Scientist: What surface does this nanobody cover on its target, a putative pterin-4-alpha-carbinolamine dehydratase?

Colleague: Mainly an alanine-rich helix near the N-terminus and the loop after it, with a second helix alongside. The structures and binding effects, however plausible, are only predictions.

Scientist: The target sequence is: MAVPELTDAERGALLAAHPQWSLAREGRAIERKFAFADFSEAWGFMNRVALLAEAHDHHPEWFNVYNRVEITLTTHDANPEQRGGLSARDAKMAAAIDALLG

The starting binder, numbered sequentially rather than by an antibody scheme, is: EVQLVESGGGLVQPGGSLRLSCAASGRTSSNTVIGWFRQAPGKGRELVASIALSAGSTYYPDSVEGRFTISRDNAKRMVYLQMNSLRAEDTAVYYCAAADLSDDGFKFKYWGQGTQVTVSS

Predicted starting complex, target first:
Amino acid sequence: MAVPELTDAERGALLAAHPQWSLAREGRAIERKFAFADFSEAWGFMNRVALLAEAHDHHPEWFNVYNRVEITLTTHDANPEQRGGLSARDAKMAAAIDALLG
Amino acid sequence: EVQLVESGGGLVQPGGSLRLSCAASGRTSSNTVIGWFRQAPGKGRELVASIALSAGSTYYPDSVEGRFTISRDNAKRMVYLQMNSLRAEDTAVYYCAAADLSDDGFKFKYWGQGTQVTVSS
Repeated sequence: MAVPELTDAERGALLAAHPQWSLAREGRAIERKFAFADFSEAWGFMNRVALLAEAHDHHPEWFNVYNRVEITLTTHDANPEQRGGLSARDAKMAAAIDALLG
Repeated sequence: EVQLVESGGGLVQPGGSLRLSCAASGRTSSNTVIGWFRQAPGKGRELVASIALSAGSTYYPDSVEGRFTISRDNAKRMVYLQMNSLRAEDTAVYYCAAADLSDDGFKFKYWGQGTQVTVSS
């Protein structure tokens, strides 16, 4: 099945529902920055995100230094000509990641 | 499904303010997002604000940020759009619409009939 890219309105619904995420790449991705007490906590979080990524078959772009983690979500097949676009798959992952912290 | 009815539209001078109301009835969920859209003559519908009913968190596109405020009163099942510093280009039919994020595509499936806002000197 083709992966549809979210419209402007759908992005607005996503951002209202998940306000700690912000738009990136001119609306083709969302990102969130995290800070933890130390590397052990950051690494534990990343391992739990990795398990979610496998379960969803949807994997983040991410960066970690010590206690900081940055996660970027985008879907290649939603806009392959521009190296990805924002889709419902990104929204589902964002919700699942947020739930880890709740 | 949810039913939506807008009210509060009217004629206002440039620089003025207007508050639109959206009465929501029927089934809503913890994943319901209400959006306000506008449609000027000859243009498509444009989102101007959205709110997650359960969380109360909001989103505004750049074109209206700072002038419009969306809010809700869940006890009364109402969503409001406060519009300040109105300009002639804000003239449009305003619609409220609902999306349920548990559904595929995050689509706004339920729409009200619209209320006219006219900003003229």

Does the first trial, S57F in the binder's CDR2, sacrifice binding strength?

Colleague: Yes, predicted strength falls sharply. Ser57 hydrogen-bonds to the backbone of target Ala16 and rests against Pro19. Phenylalanine cannot offer that side-chain bond, and no reliable complex emerges.

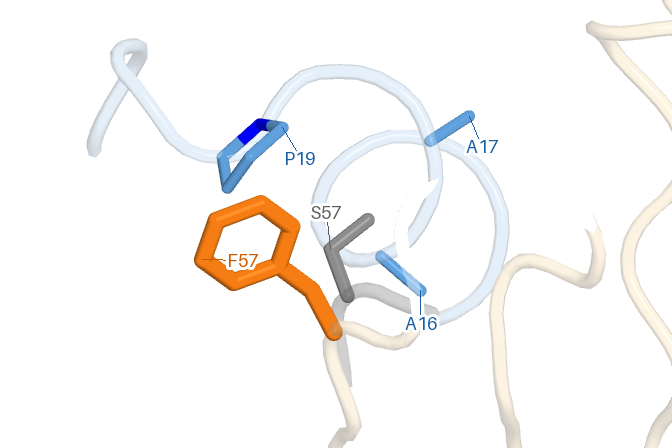
S57F beside target Ala16, Ala17 and Pro19, with the old side chain gray, the new one orange and the target blue. The close-ups each come from a single predicted structure, whose polar contacts are dashed; a bond that most other predictions lack is treated as absent in the text.

Scientist: Is it correct that F108A, in CDR3, outperforms the best design so far?

Colleague: No, it is predicted to underperform badly. Phe108 covers target Ala9 and Ala13, and the variant has no dependable placement. Alanine probably cannot reach such short side chains.

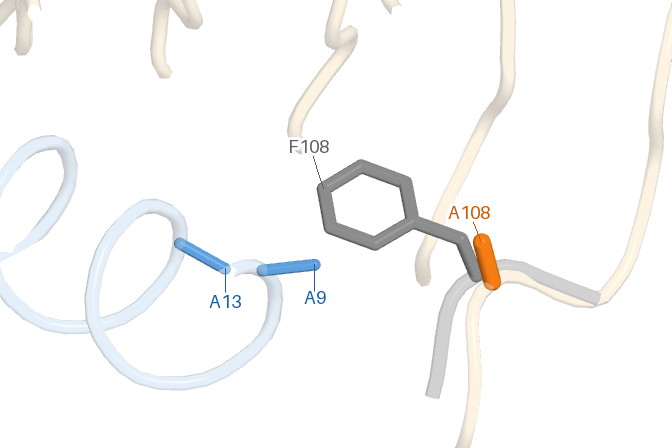
F108A, laid onto the earlier design's pose, near target Ala9 and Ala13.

Scientist: Is binding preserved, improved or reduced by K109D, also in CDR3?

Colleague: Greatly improved in the model, so it is carried forward. Neither side chain holds a steady target contact, but the loop's contacts shift. Binder Asp103 gains a salt bridge to target Lys92, Leu101 moves from Ala17 to Ala91, and Phe106 trades Glu10 and Ala91 for Ala17. The charge reversal may act indirectly, by resettling CDR3.

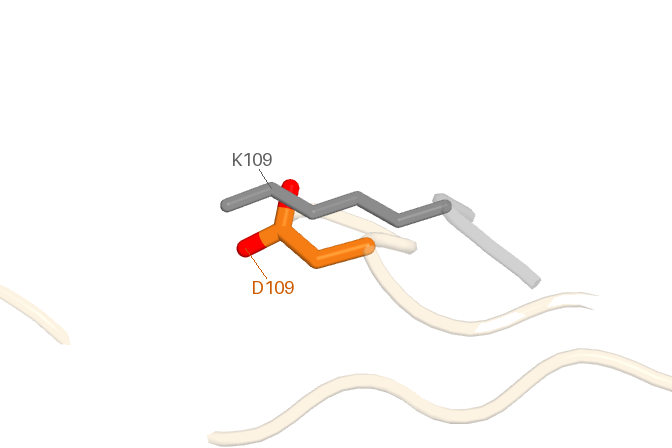
K109D, with no target residue close enough to draw.

Scientist: Good or bad for binding: S57V?

Colleague: Very bad, by prediction. Valine is compact, yet the binder finds no convincing pose. It too lacks the hydroxyl that bonds to target Ala16.

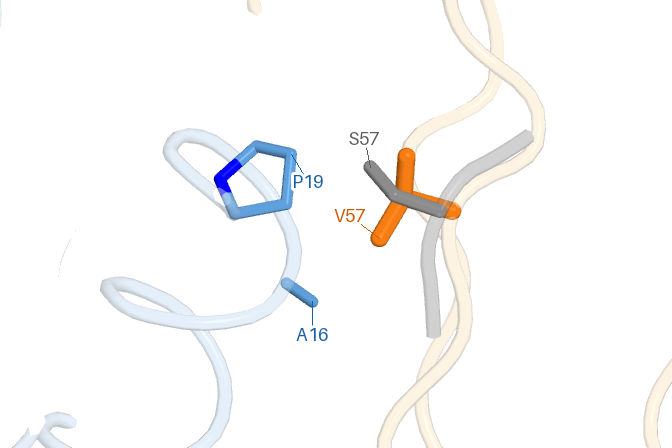
S57V beside target Ala16 and Pro19.

Scientist: Does S57L undermine what the best design so far does well?

Colleague: Yes, severely, as modelled. The docking is again uncertain. Extra hydrophobic surface near target Pro19 apparently cannot replace serine's hydrogen bond.

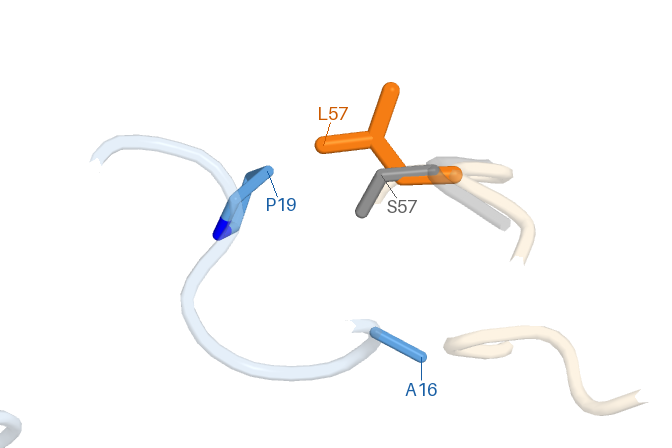
S57L beside target Ala16 and Pro19.

Scientist: Does pairing I51Y in CDR2 with L101W in CDR3 sacrifice strength?

Colleague: Yes, a great deal of predicted strength. Ile51 only grazes target Ala16, while Leu101 lies against Ala91. With both enlarged, no trustworthy pose appears. Crowding is plausible, but neither replacement can be singled out.

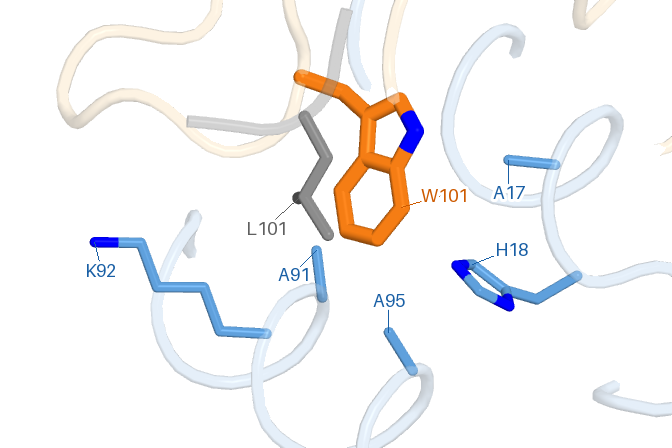
L101W near target Ala17, His18, Ala91, Lys92 and Ala95.

Scientist: Is it correct that V33I, in CDR1, outperforms the best design so far?

Colleague: No, it is computed to fall far behind. Val33 sits on target Ala13, and isoleucine also reaches Ala17. But binder Phe106 returns from Ala17 to Glu10 and Ala91, while the Asp103 salt bridge and Leu101's contact with Ala91 disappear. One added carbon seems enough to displace CDR3.

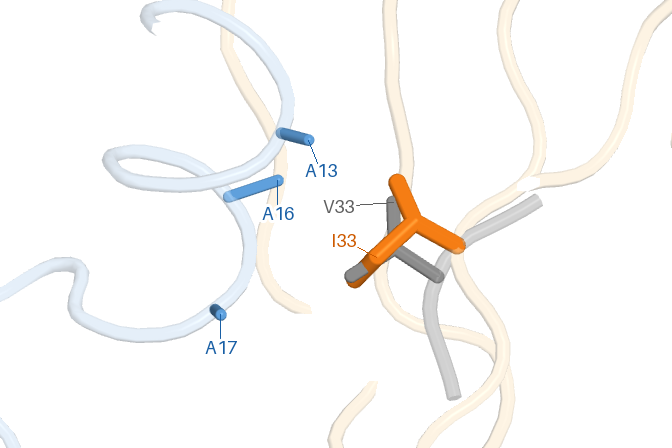
V33I against target Ala13, Ala16 and Ala17.

Scientist: Is binding preserved, improved or reduced by V33G?

Colleague: Heavily reduced, the prediction says. Glycine removes the side chain covering target Ala13, and the binding position becomes uncertain. With both a larger and a smaller residue failing, valine looks like a close fit.

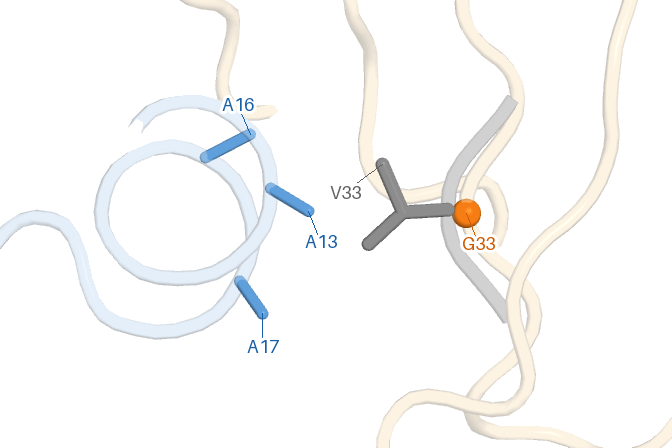
V33G, laid onto the earlier design's pose, near target Ala13, Ala16 and Ala17.

Scientist: Good or bad: L101M?

Colleague: Bad for predicted binding. Leucine touches target Ala91, whereas methionine settles on Ala13 and Ala17. Binder Phe106 leaves Ala13 and Leu14 for Leu6 and Glu10, and the salt bridge to Lys92 passes from Asp103 to Asp104. The flexible methionine may compete for the ring's seat.

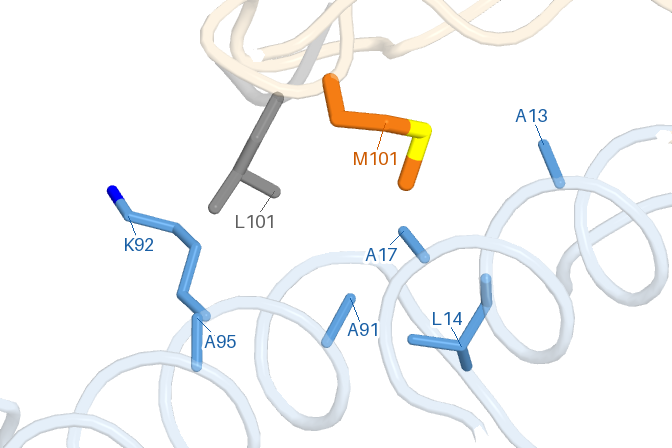
L101M among target Ala13, Leu14, Ala17, Ala91, Lys92 and Ala95.

Scientist: Do D103N and F106H together undermine the best design so far?

Colleague: Yes, expected binding drops steeply, with no credible pose. Asparagine removes the charge that pairs with target Lys92, and histidine puts a smaller, more polar ring where phenylalanine covers Ala13, Leu14, Ala17 and His18. Either could be responsible.

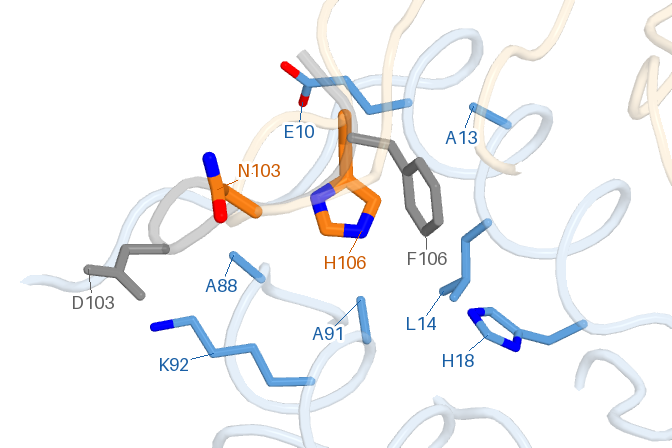
F106H and D103N near target Glu10, Ala13, Leu14, His18 and Lys92.

Scientist: Does F106Y sacrifice strength?

Colleague: No, predicted strength improves, and this becomes the best design so far. Tyrosine keeps phenylalanine's contacts, adds target Ala91 and hydrogen-bonds to His18. It probably suits a hydrophobic patch with a polar edge.

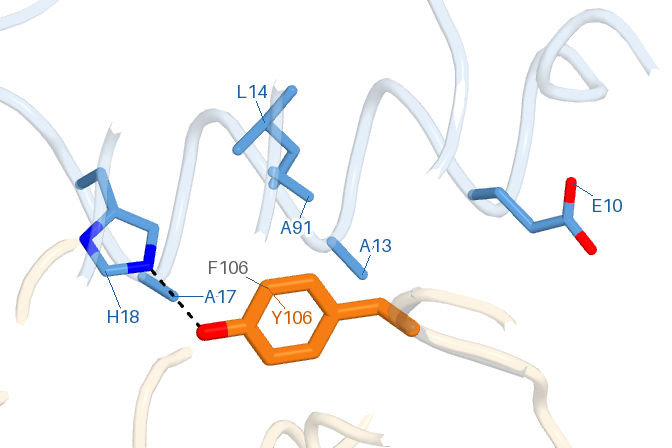
F106Y among target Ala13, Leu14, Ala17, His18 and Ala91.

Scientist: Is it correct that S102I, in CDR3, outperforms that design?

Colleague: No, modelled performance is on par, so serine stays. Either residue merely brushes target Lys92. Binder Asp103 swaps its salt bridge to Lys92 for a backbone hydrogen bond, and Leu101 leaves Ala91, suggesting those contacts are negotiable.

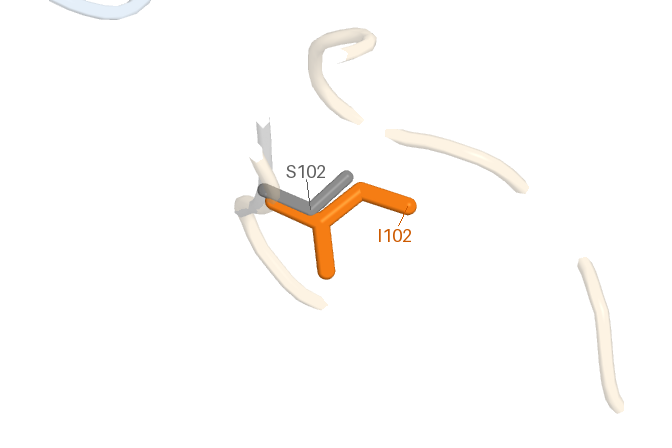
S102I, with no target residue close enough to draw.

Scientist: Is binding preserved, improved or reduced by D100E with G105V, both in CDR3?

Colleague: Improved in the prediction, and both are kept. Position 100 has no steady contact either way. Gly105 hardly meets target Ala88, while valine packs against Leu6, Glu10 and Ala88. Binder Tyr59 gains Leu23 and Asp104 leans on Lys92, though the Asp103 salt bridge, Leu101's contact with Ala91 and Tyr106's hydrogen bond go. Valine filling empty space is a tempting explanation, but neither replacement is tested alone.

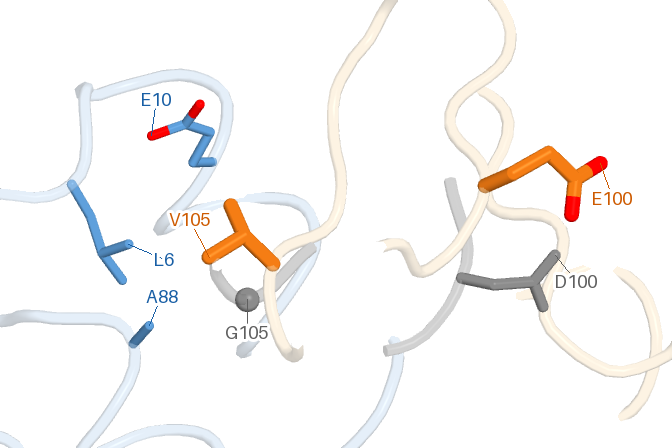
G105V and D100E, with target Leu6, Glu10 and Ala88.

Scientist: Good or bad: going back with Y106F?

Colleague: Neither, as computed, and tyrosine stays. Both rings cover target Ala13, Leu14 and Ala17. With the bond to His18 already gone, the hydroxyl seems to add little.

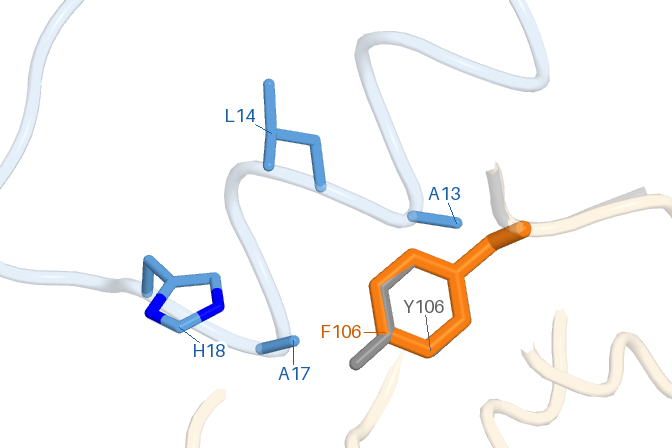
Y106F among target Ala13, Leu14, Ala17 and His18.

Scientist: Does I51V undermine the best design so far?

Colleague: No, it is predicted to keep pace, and is not adopted. Valine, like isoleucine, only skims target Ala16, so trimming it probably costs little.

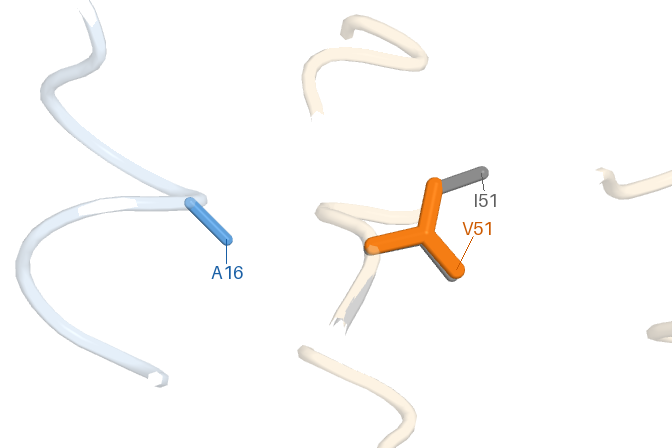
I51V near target Ala16.

Scientist: Does S57Y sacrifice strength?

Colleague: Yes, computed strength declines. Tyrosine keeps the contact with target Pro19 but not the bond to Ala16, and binder Tyr106 loses Leu14. Its hydroxyl presumably sits too far out to stand in for serine's.

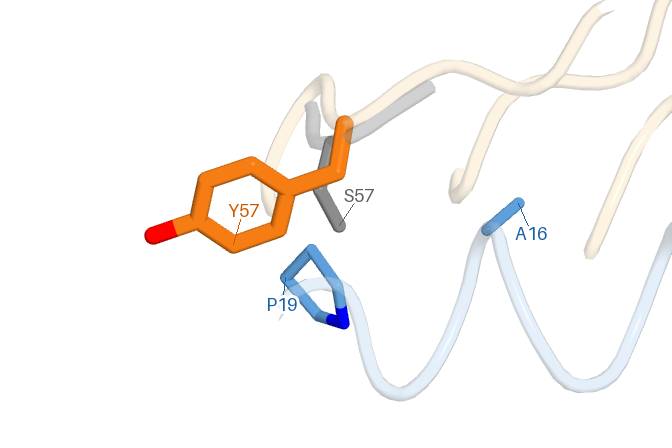
S57Y beside target Ala16 and Pro19.

Scientist: Is it correct that S50G, in CDR2, outperforms the best design so far?

Colleague: No, it is predicted to be level, so serine remains. The hydrogen bond to the backbone of target Gly12 goes, glycine scarcely reaches Ala16, and binder Tyr59 loses Leu23. The contacts don't explain why this is tolerated.

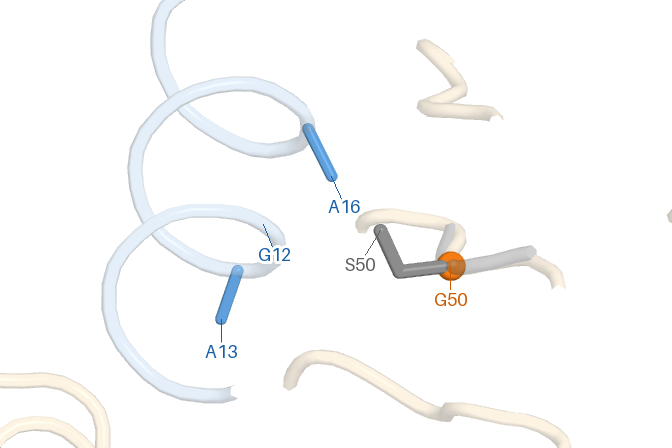
S50G near target Gly12, Ala13 and Ala16.

Scientist: Is binding preserved, improved or reduced by I51L?

Colleague: Preserved in the model, and isoleucine stays. Leucine has the same glancing contact with target Ala16, consistent with a peripheral position that accepts similar aliphatic residues.

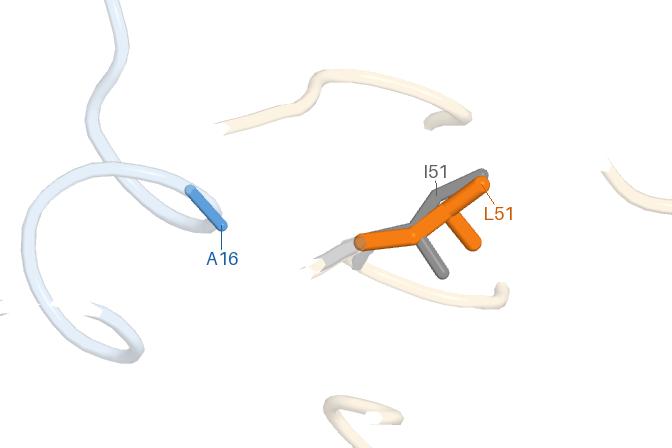
I51L near target Ala16.

Scientist: Which design is best overall?

Colleague: The one carrying D100E, G105V, F106Y and K109D. It has a confidently modelled interface and is predicted to bind far better than the start. Its sequence is: EVQLVESGGGLVQPGGSLRLSCAASGRTSSNTVIGWFRQAPGKGRELVASIALSAGSTYYPDSVEGRFTISRDNAKRMVYLQMNSLRAEDTAVYYCAAAELSDDVYKFDYWGQGTQVTVSS

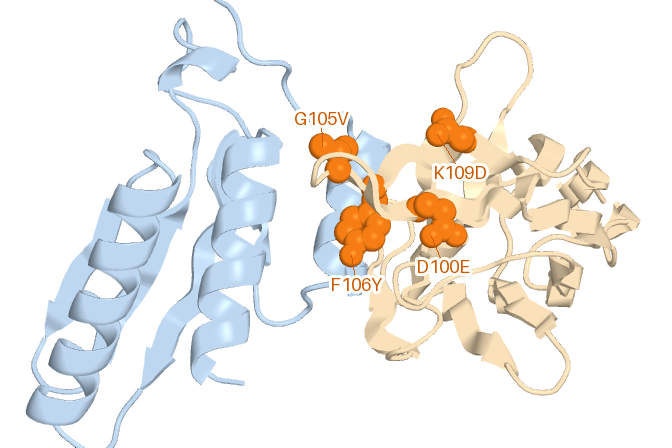
The final complex, target pale blue and binder pale orange, with side chains that differ from the start as orange spheres.

Scientist: So what does this target want from a binder?

Colleague: The predictions favor closely fitted hydrophobic cover for its alanine-rich helix: binder Val33 on Ala13, Phe108 on Ala9 and Ala13, and tyrosine or phenylalanine at 106 on Ala13, Leu14 and Ala17. They also favor a small hydrogen-bonding side chain, Ser57, at the backbone of target Ala16. In CDR3 they prefer Asp109, which makes no steady contact, and Val105 against target Leu6, Glu10 and Ala88, accompanied by Glu100.

Binder Phe37, Leu47 and Tyr59 add packing, and Lys107 forms a salt bridge with target Glu10, though none is tested by replacement. Positions 50, 51 and 102 tolerate the modest changes tried singly. The predictions argue against hydrophobic or bulky residues at 57, resizing Val33, shrinking Phe108 and methionine at 101, as well as the pairs I51Y with L101W and D103N with F106H.